The target is a nuclear transport factor 2 family protein from Streptomyces.

Target sequence: MSGSNAQLIKDHFAAKARFDRATILNQLTSDAKWWVPISGAQRGIATRPIEGGDTIADILTSTLSTQLYAKERTWTIEYVVADDTVGAAQVKLSTALAESGTPYENTYAYIFRFVDGKIAEIWEHLDTAYAFVLFDSAKTN

Starting nanobody (VHH) binder, numbered sequentially along the chain: QVQLQESGGGLVQPGGSLRLSCAASGSISSYLVVGWYRQPPGKQREWVATIYRRGKTKYADSVKGRFAISRDNAKNTVYLQMNDLKPEDTAVYYCNALGLFGSSWGQGTQVTVSS

Here is the predicted structure of the unmutated complex.
Amino acid sequence: MSGSNAQLIKDHFAAKARFDRATILNQLTSDAKWWVPISGAQRGIATRPIEGGDTIADILTSTLSTQLYAKERTWTIEYVVADDTVGAAQVKLSTALAESGTPYENTYAYIFRFVDGKIAEIWEHLDTAYAFVLFDSAKTN
Amino acid sequence: QVQLQESGGGLVQPGGSLRLSCAASGSISSYLVVGWYRQPPGKQREWVATIYRRGKTKYADSVKGRFAISRDNAKNTVYLQMNDLKPEDTAVYYCNALGLFGSSWGQGTQVTVSS
Repeated sequence: MSGSNAQLIKDHFAAKARFDRATILNQLTSDAKWWVPISGAQRGIATRPIEGGDTIADILTSTLSTQLYAKERTWTIEYVVADDTVGAAQVKLSTALAESGTPYENTYAYIFRFVDGKIAEIWEHLDTAYAFVLFDSAKTN
Repeated sequence: QVQLQESGGGLVQPGGSLRLSCAASGSISSYLVVGWYRQPPGKQREWVATIYRRGKTKYADSVKGRFAISRDNAKNTVYLQMNDLKPEDTAVYYCNALGLFGSSWGQGTQVTVSS
């Protein structure tokens, strides 16, 4: 029921904050899809969607991300709503750039599709202009 | 999607030097971070060195003072200069170009340090 899927969303962000691969993998369908912002695909940075529960769990818990963001990361859930098939969350990521320690705070909107109490699709939206500018705009100043 | 090709690996005596190259098929400056990783025999891949788009570098403790990462944007190439090589440095070396939402790996180049 919708209450359990709303809790699944909350548990998902808690697991991401812990880099808990096993929990994240169990939350996903085996054929799960993750739709990153289109700007990532258009720049040749990411395949869209990212396919497979194993692949998604690997990326979300990869130590590669610690080259971009500090290990200490706080996901603050501002809103969450879900029924049996679809959910949405507005969340804030608070962390720092690994290179410089510069604070990074961005607001994300996620849409989730569920199948039998597991996440089948993740649609990720964020302020990509802020993100790209913050990470790699020094040379243009 | 950028394609990465490592080269410069080989067999070298302890105390010797090698320079690895990671050549990109597209603009390497589109990525925020380029790094070198290595997979020793029978072990998991481990981080070695990182160069950020702005030029800052970071190194694993095991290679500090011996390895130097650098970048030539005109050639779309990142280098790993490896000096004072030790048997423990034996591994397949991979480069990785990391962007905001994904990364690319090279195919790897073998480095063998053997007495």

Every structure and binding outcome described here was predicted by computation rather than measured.

## Step 1: L32A and L100P

The binder mutations L32A in CDR1 and L100P in CDR3 lowered predicted affinity relative to the starting design, which remained the template for further changes. L32 had rested against target L68 and F135, whereas the shorter alanine made no lasting contact. Proline at 100 retained the leucine's partners, target F132 and F135. The lost hydrophobic packing at 32 was therefore the likelier cause.

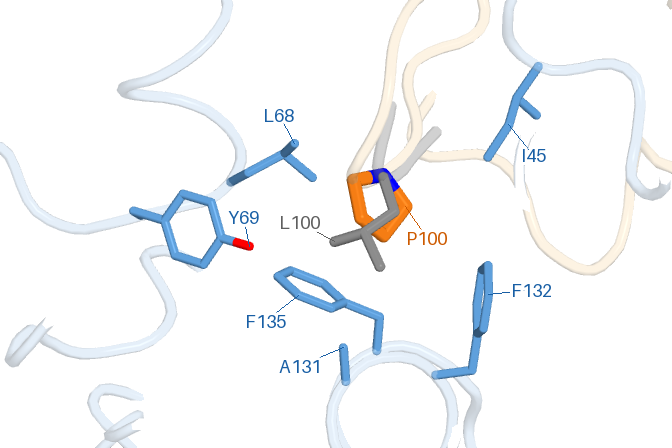
Binder mutation L100P, with the old side chain in gray, the new one in orange and target residues including L68, F132 and F135 in blue. Throughout, dashed lines are the polar contacts of just the one model drawn; some don't hold up in repeat predictions, and the text doesn't count them.

## Step 2: R53E and F101I

With R53E in CDR2 and F101I in CDR3, predicted affinity fell sharply, and the binder could not be placed reliably. In the template, R53 formed a salt bridge with target D136, and F101 lay against a largely nonpolar surface made of target V36, P37, G40, L126, T128 and F132. Glutamate may have repelled D136, and isoleucine may have covered that surface less well than a flat ring.

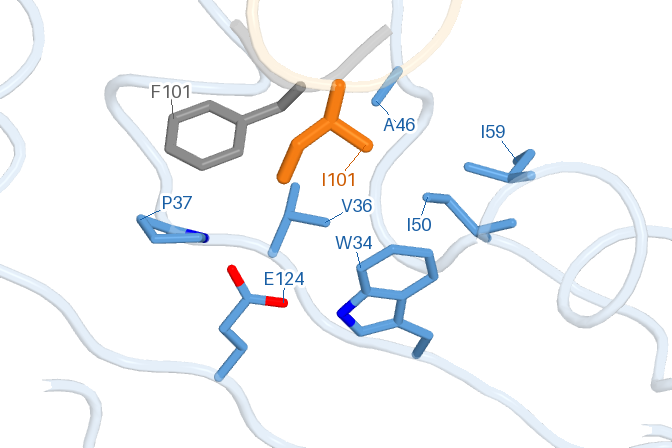
Binder mutation F101I near target W34, V36, P37 and E124.

## Step 3: L32F and R54F

Predicted affinity fell when L32F and R54F were introduced together. Binder F32 kept target F135 but exchanged L68 for F132, while binder position 54 moved from target A138 to K139. Binder F101 also lost its contact with target T128. The two rings thus rearranged the packing, and the loss of target L68, seen also with L32A, may have contributed to the decline.

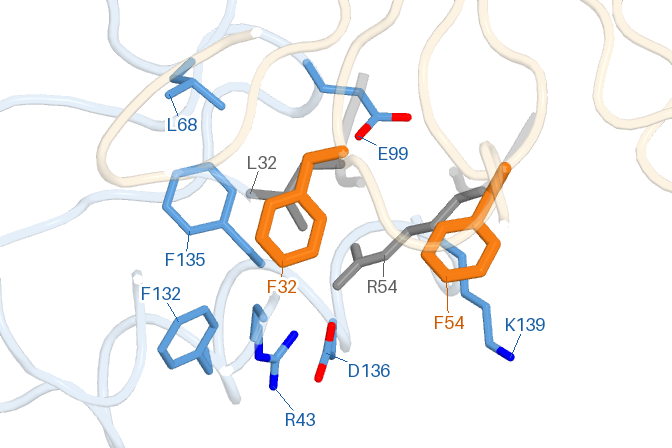
Binder mutations R54F and L32F with target L68, F132, F135 and K139.

## Step 4: L32D, G99P and F101L

The combination of L32D, G99P and F101L produced a large fall in predicted affinity and left no dependable model of the complex. Aspartate put a charge where binder L32 had met the nonpolar target residues L68 and F135. Proline restricted the CDR3 backbone at a glycine that had only grazed target I45 and L68, and leucine removed the ring at 101. Any of these could have been responsible.

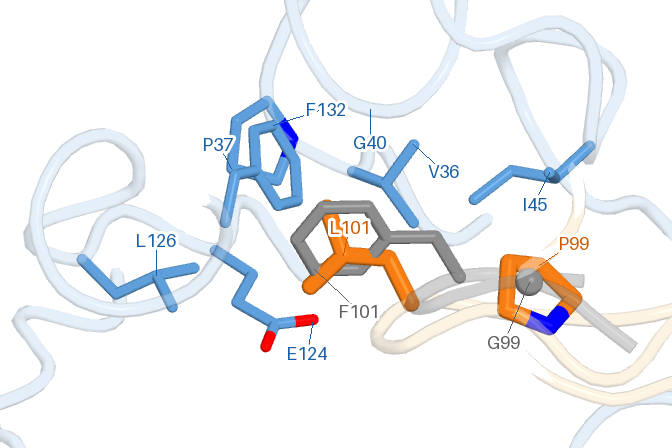
Binder mutations F101L and G99P beside target V36, P37, I45 and F132.

## Step 5: Y52S and L100V

Y52S and L100V also lowered predicted affinity steeply, with the binding arrangement left uncertain. Binder Y52 had hydrogen-bonded to the backbone of target Q67 and leaned on target E99. Serine has a hydroxyl but was probably too short to do the same. Valine at 100 may likewise have reached target F132 and F135 less well than leucine.

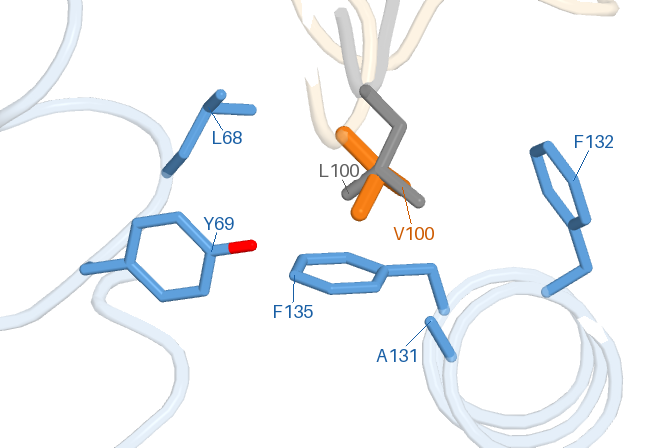
Binder mutation L100V among target L68, Y69, F132 and F135.

## Step 6: R53H, G99I and F101D

After R53H, G99I and F101D, predicted affinity dropped far below the template's, and no trustworthy pose emerged. Histidine, shorter than arginine and mostly neutral, was unlikely to preserve the salt bridge to target D136. Aspartate at 101 would have brought a charge against target V36, L126 and F132, with an expected cost for shedding its water. The effect of isoleucine at 99 could not be separated from these.

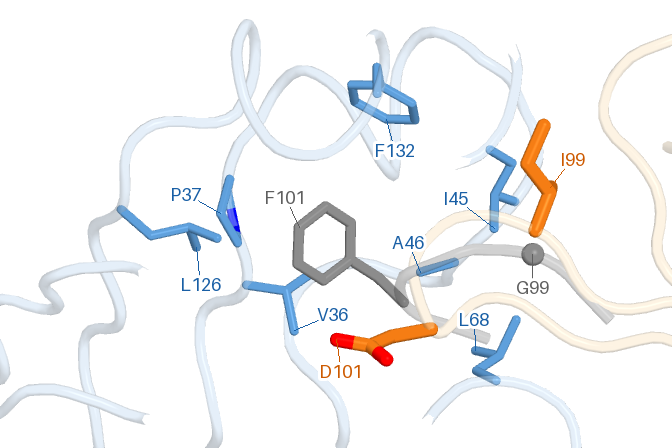
Binder mutations F101D and G99I, laid onto the earlier design's pose, with target V36, I45, L126 and F132.

## Step 7: Y52R, R53S and L100P

Y52R, R53S and L100P together caused a steep fall in predicted affinity. The variant had no reliable placement, so only the old contacts offered clues. The CDR2 mutations removed both the tyrosine that bonded to target Q67 and the arginine that paired with target D136. These seemed more likely causes than P100, which had preserved its local packing in step 1.

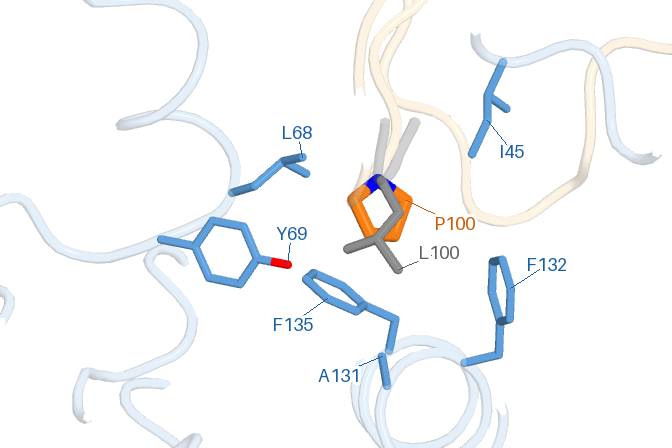
Binder mutation L100P with target I45, Y69, F132 and F135.

## Step 8: S30I, Y31F and L100P

With S30I, Y31F and L100P, predicted affinity rose, and this variant became the template. Binder S30 had scarcely reached target I45, but isoleucine packed against both G44 and I45. Binder F31 gave up the tyrosine's hydrogen bond to the backbone of target G44 and also settled on I45, while P100 kept target F132 and F135.

Elsewhere, binder Q1 gained a hydrogen bond to the backbone of target I45 and contacts with A46 and T47. Binder K56 and K58 lost their bonds to the backbone of target E99 and A98, respectively, and binder W105 left target L64. Better nonpolar coverage of the target's I45 loop plausibly outweighed these losses, although no single mutation could be credited.

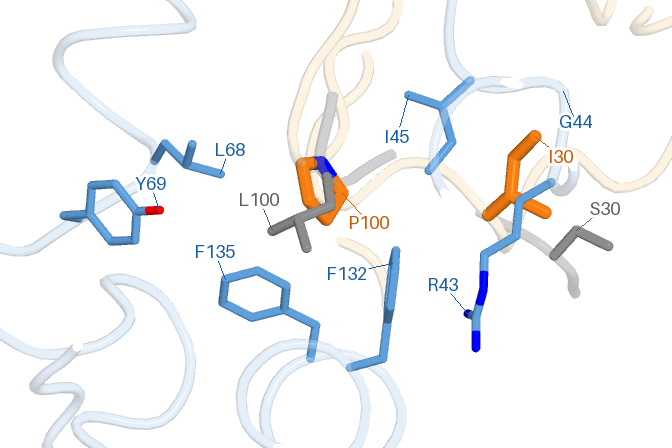
Binder mutations L100P and S30I with target G44, I45, F132 and F135.

## Step 9: G35W and L98I

Against the new template, G35W and L98I sharply reduced predicted affinity, and the complex could not be modelled with confidence. Binder G35 had been in marginal contact with target L64, and there may have been no room there for tryptophan. Binder L98 had fitted against target L64, S65 and L68, a fit that isoleucine, which branches closer to the backbone, could have disturbed.

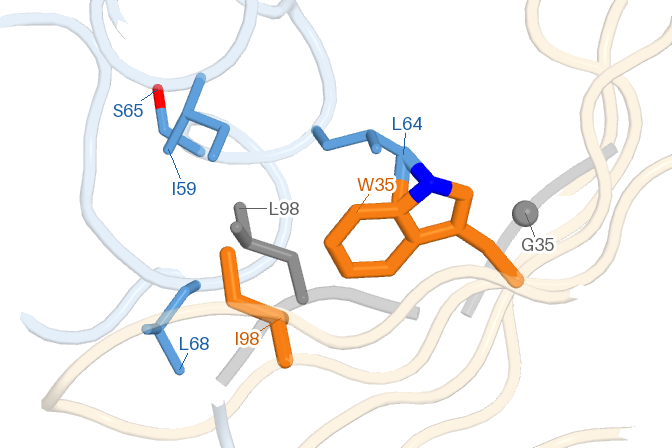
Binder mutations L98I and G35W beside target I59, L64, S65 and L68.

## Step 10: I30G and G35S

Predicted affinity fell heavily with I30G and G35S. Glycine at 30 only brushed target R43 and I45, where isoleucine had packed against G44 and I45, and serine at 35 found no stable partner. Binder Q1 lost its bond to target I45 and its contact with A46, and binder V33 shifted from target L64 to Q67. New contacts from binder F31 to target G44 and from binder K56 to target E99 did not compensate. The pattern suggested that I30 helped hold the target loop against the binder.

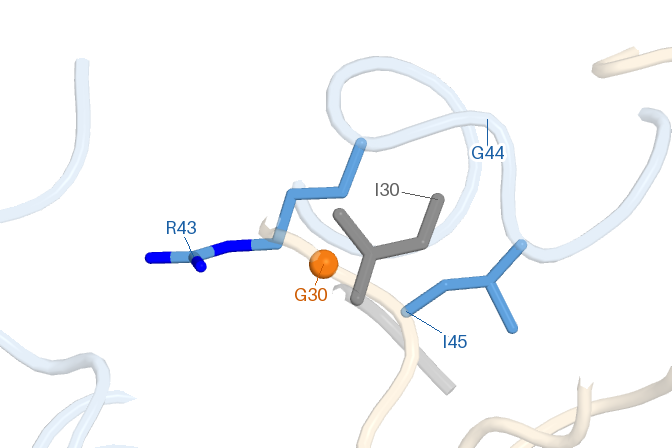
Binder mutation I30G next to target R43, G44 and I45.

## Step 11: I30G, P100L and G102Y

A variant carrying I30G, P100L and G102Y showed a large drop in predicted affinity. It did gain contacts: binder L100 reached target A131 as well as F132 and F135, and Y102 lay against target I45 and A46, which glycine had hardly touched. However, position 30 again lost its packing, binder Q1 released target I45 and A46, and binder V2 lost its packing against target G44. A loosened hold on this loop was common to both I30G variants and may explain both declines.

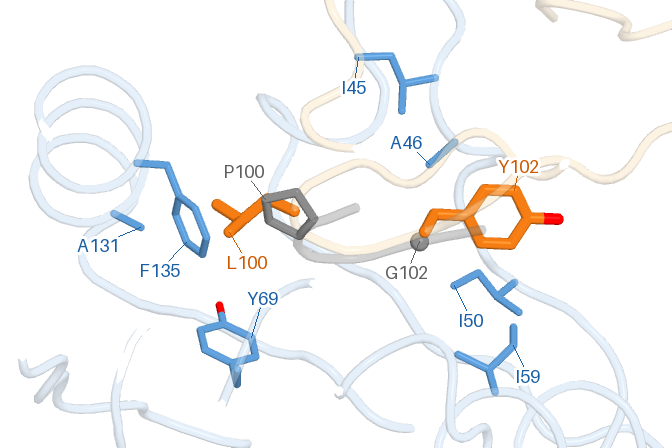
Binder mutations P100L and G102Y with target I45, A46, A131 and F135.

## Step 12: K56W and S103Q

K56W and S103Q brought predicted affinity down sharply. Tryptophan at 56 still touched target E99, but without the backbone hydrogen bond made by K56. Binder S103 had formed a backbone-to-backbone bond with target I45 and sat against I59, whereas glutamine only skimmed target I45 and L64. Bonds from binder Q1 to target I45 and from binder Y37 to target T63 also disappeared. The larger side chains may have prevented the close approach these bonds required.

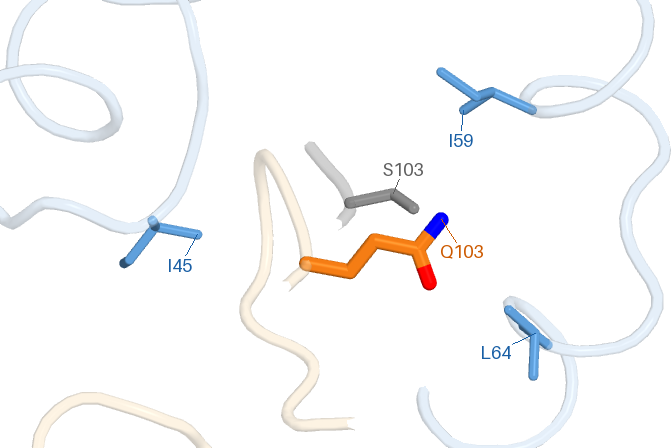
Binder mutation S103Q near target I45, I59 and L64.

## Step 13: V33L, Y52L and G55Y

Predicted affinity declined with V33L, Y52L and G55Y. Leucine extended the contacts of binder position 33 from target L64 to Q67 and L68 as well. Leucine at 52, however, kept only target E99, losing A98 and the hydrogen bond to Q67. Binder positions 55 and 56 both lost their backbone bonds to target E99. The added packing apparently did not make up for the disrupted CDR2 hydrogen bonds.

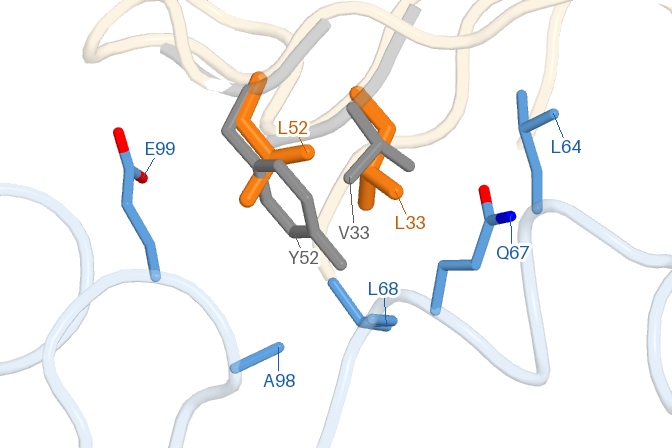
Binder mutations Y52L and V33L with target L64, Q67, L68 and E99.

## Step 14: Y52D, G99R and F101L

Combining Y52D, G99R and F101L greatly lowered predicted affinity and gave no convincing bound arrangement. Aspartate at 52 replaced a ring that had spanned target Q67, A98 and E99, and may have been repelled by E99. Arginine at binder position 99 introduced a charge near the nonpolar target I45. Leucine at 101 again removed the ring that had met target V36, P37, L126 and F132.

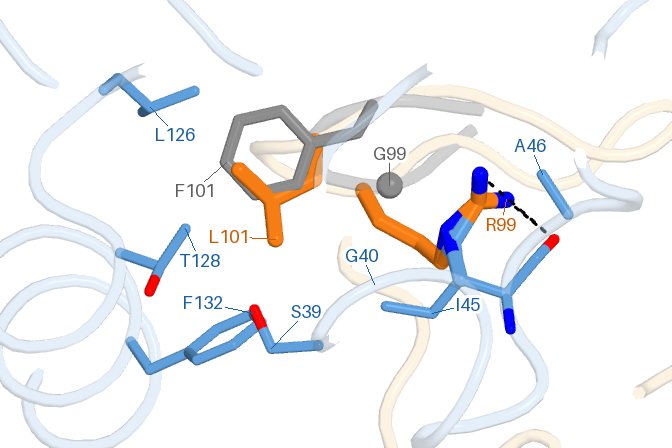
Binder mutations F101L and G99R among target G40, I45, L126 and F132.

## Step 15: G55L and F101R

A steep fall in predicted affinity followed G55L and F101R, and the binder's position became uncertain. The backbone of binder G55 had bonded to target E99, perhaps in a conformation that leucine adopts less readily. Arginine was probably a poor match for the nonpolar surface under binder F101. Every replacement of F101 had been accompanied by loss of a reliable pose, though none was tested alone.

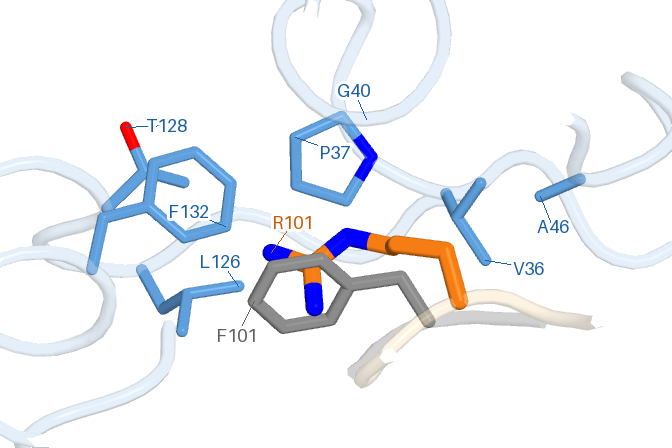
Binder mutation F101R with target V36, P37, L126 and F132.

## Step 16: K58N and G99F

K58N and G99F raised predicted affinity, and both were carried forward. Binder G99 had made only glancing contact with target I45, whereas phenylalanine packed against I45, F132 and F135, bridging the target's loop and helix. Binder P100 gained target L68 and Y69, and binder F101 gained target W34 while losing T128. Asparagine at 58 retained little of the lysine's contact with target Q67. The enlarged hydrophobic cluster was the more plausible source of the rise, but the two mutations were not separated.

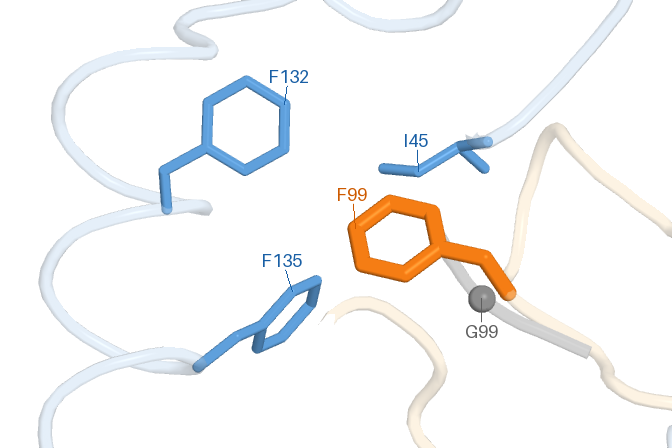
Binder mutation G99F with target I45, F132 and F135.

## The resulting design

The best design carried S30I, Y31F and L100P from step 8, and K58N and G99F from step 16. Its predicted affinity was far above that of the starting nanobody, and its interface was modelled with confidence.

Final sequence: QVQLQESGGGLVQPGGSLRLSCAASGSISIFLVVGWYRQPPGKQREWVATIYRRGKTNYADSVKGRFAISRDNAKNTVYLQMNDLKPEDTAVYYCNALFPFGSSWGQGTQVTVSS

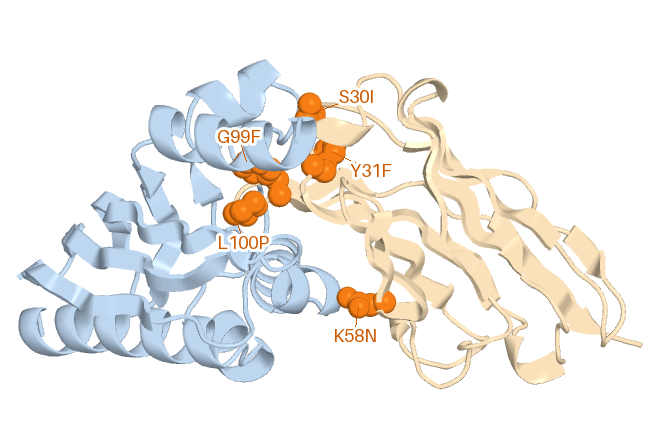
The whole final complex, with the target in pale blue, the binder in pale orange and side chains that differ from the start as orange spheres.

## What the target wants from a binder

The predictions favored a hydrophobic CDR3, with L98 against target L64 and L68, F99 between target I45, F132 and F135, P100 beside target L68 and Y69, and F101 on target W34, V36, P37 and L126. In CDR1 they favored nonpolar I30 and F31 on target I45, and leucine at 32 on target L68 and F135.

Around this core, the favored designs kept their hydrogen bonds. Binder Y52 bonded to target Q67, the backbone of binder residues 53 to 56 engaged target E99, and binder Q1, V2 and the small S103 held the backbone of target G44 and I45.

The predictions disfavored variants that replaced binder F101, Y52 or L32, removed the side chain at 30, or added bulk at 35, 55, 56 or 103. Extra packing was not enough when other anchoring contacts were given up, as in steps 11 and 13. Because every step combined mutations, these preferences for individual positions remain inferences.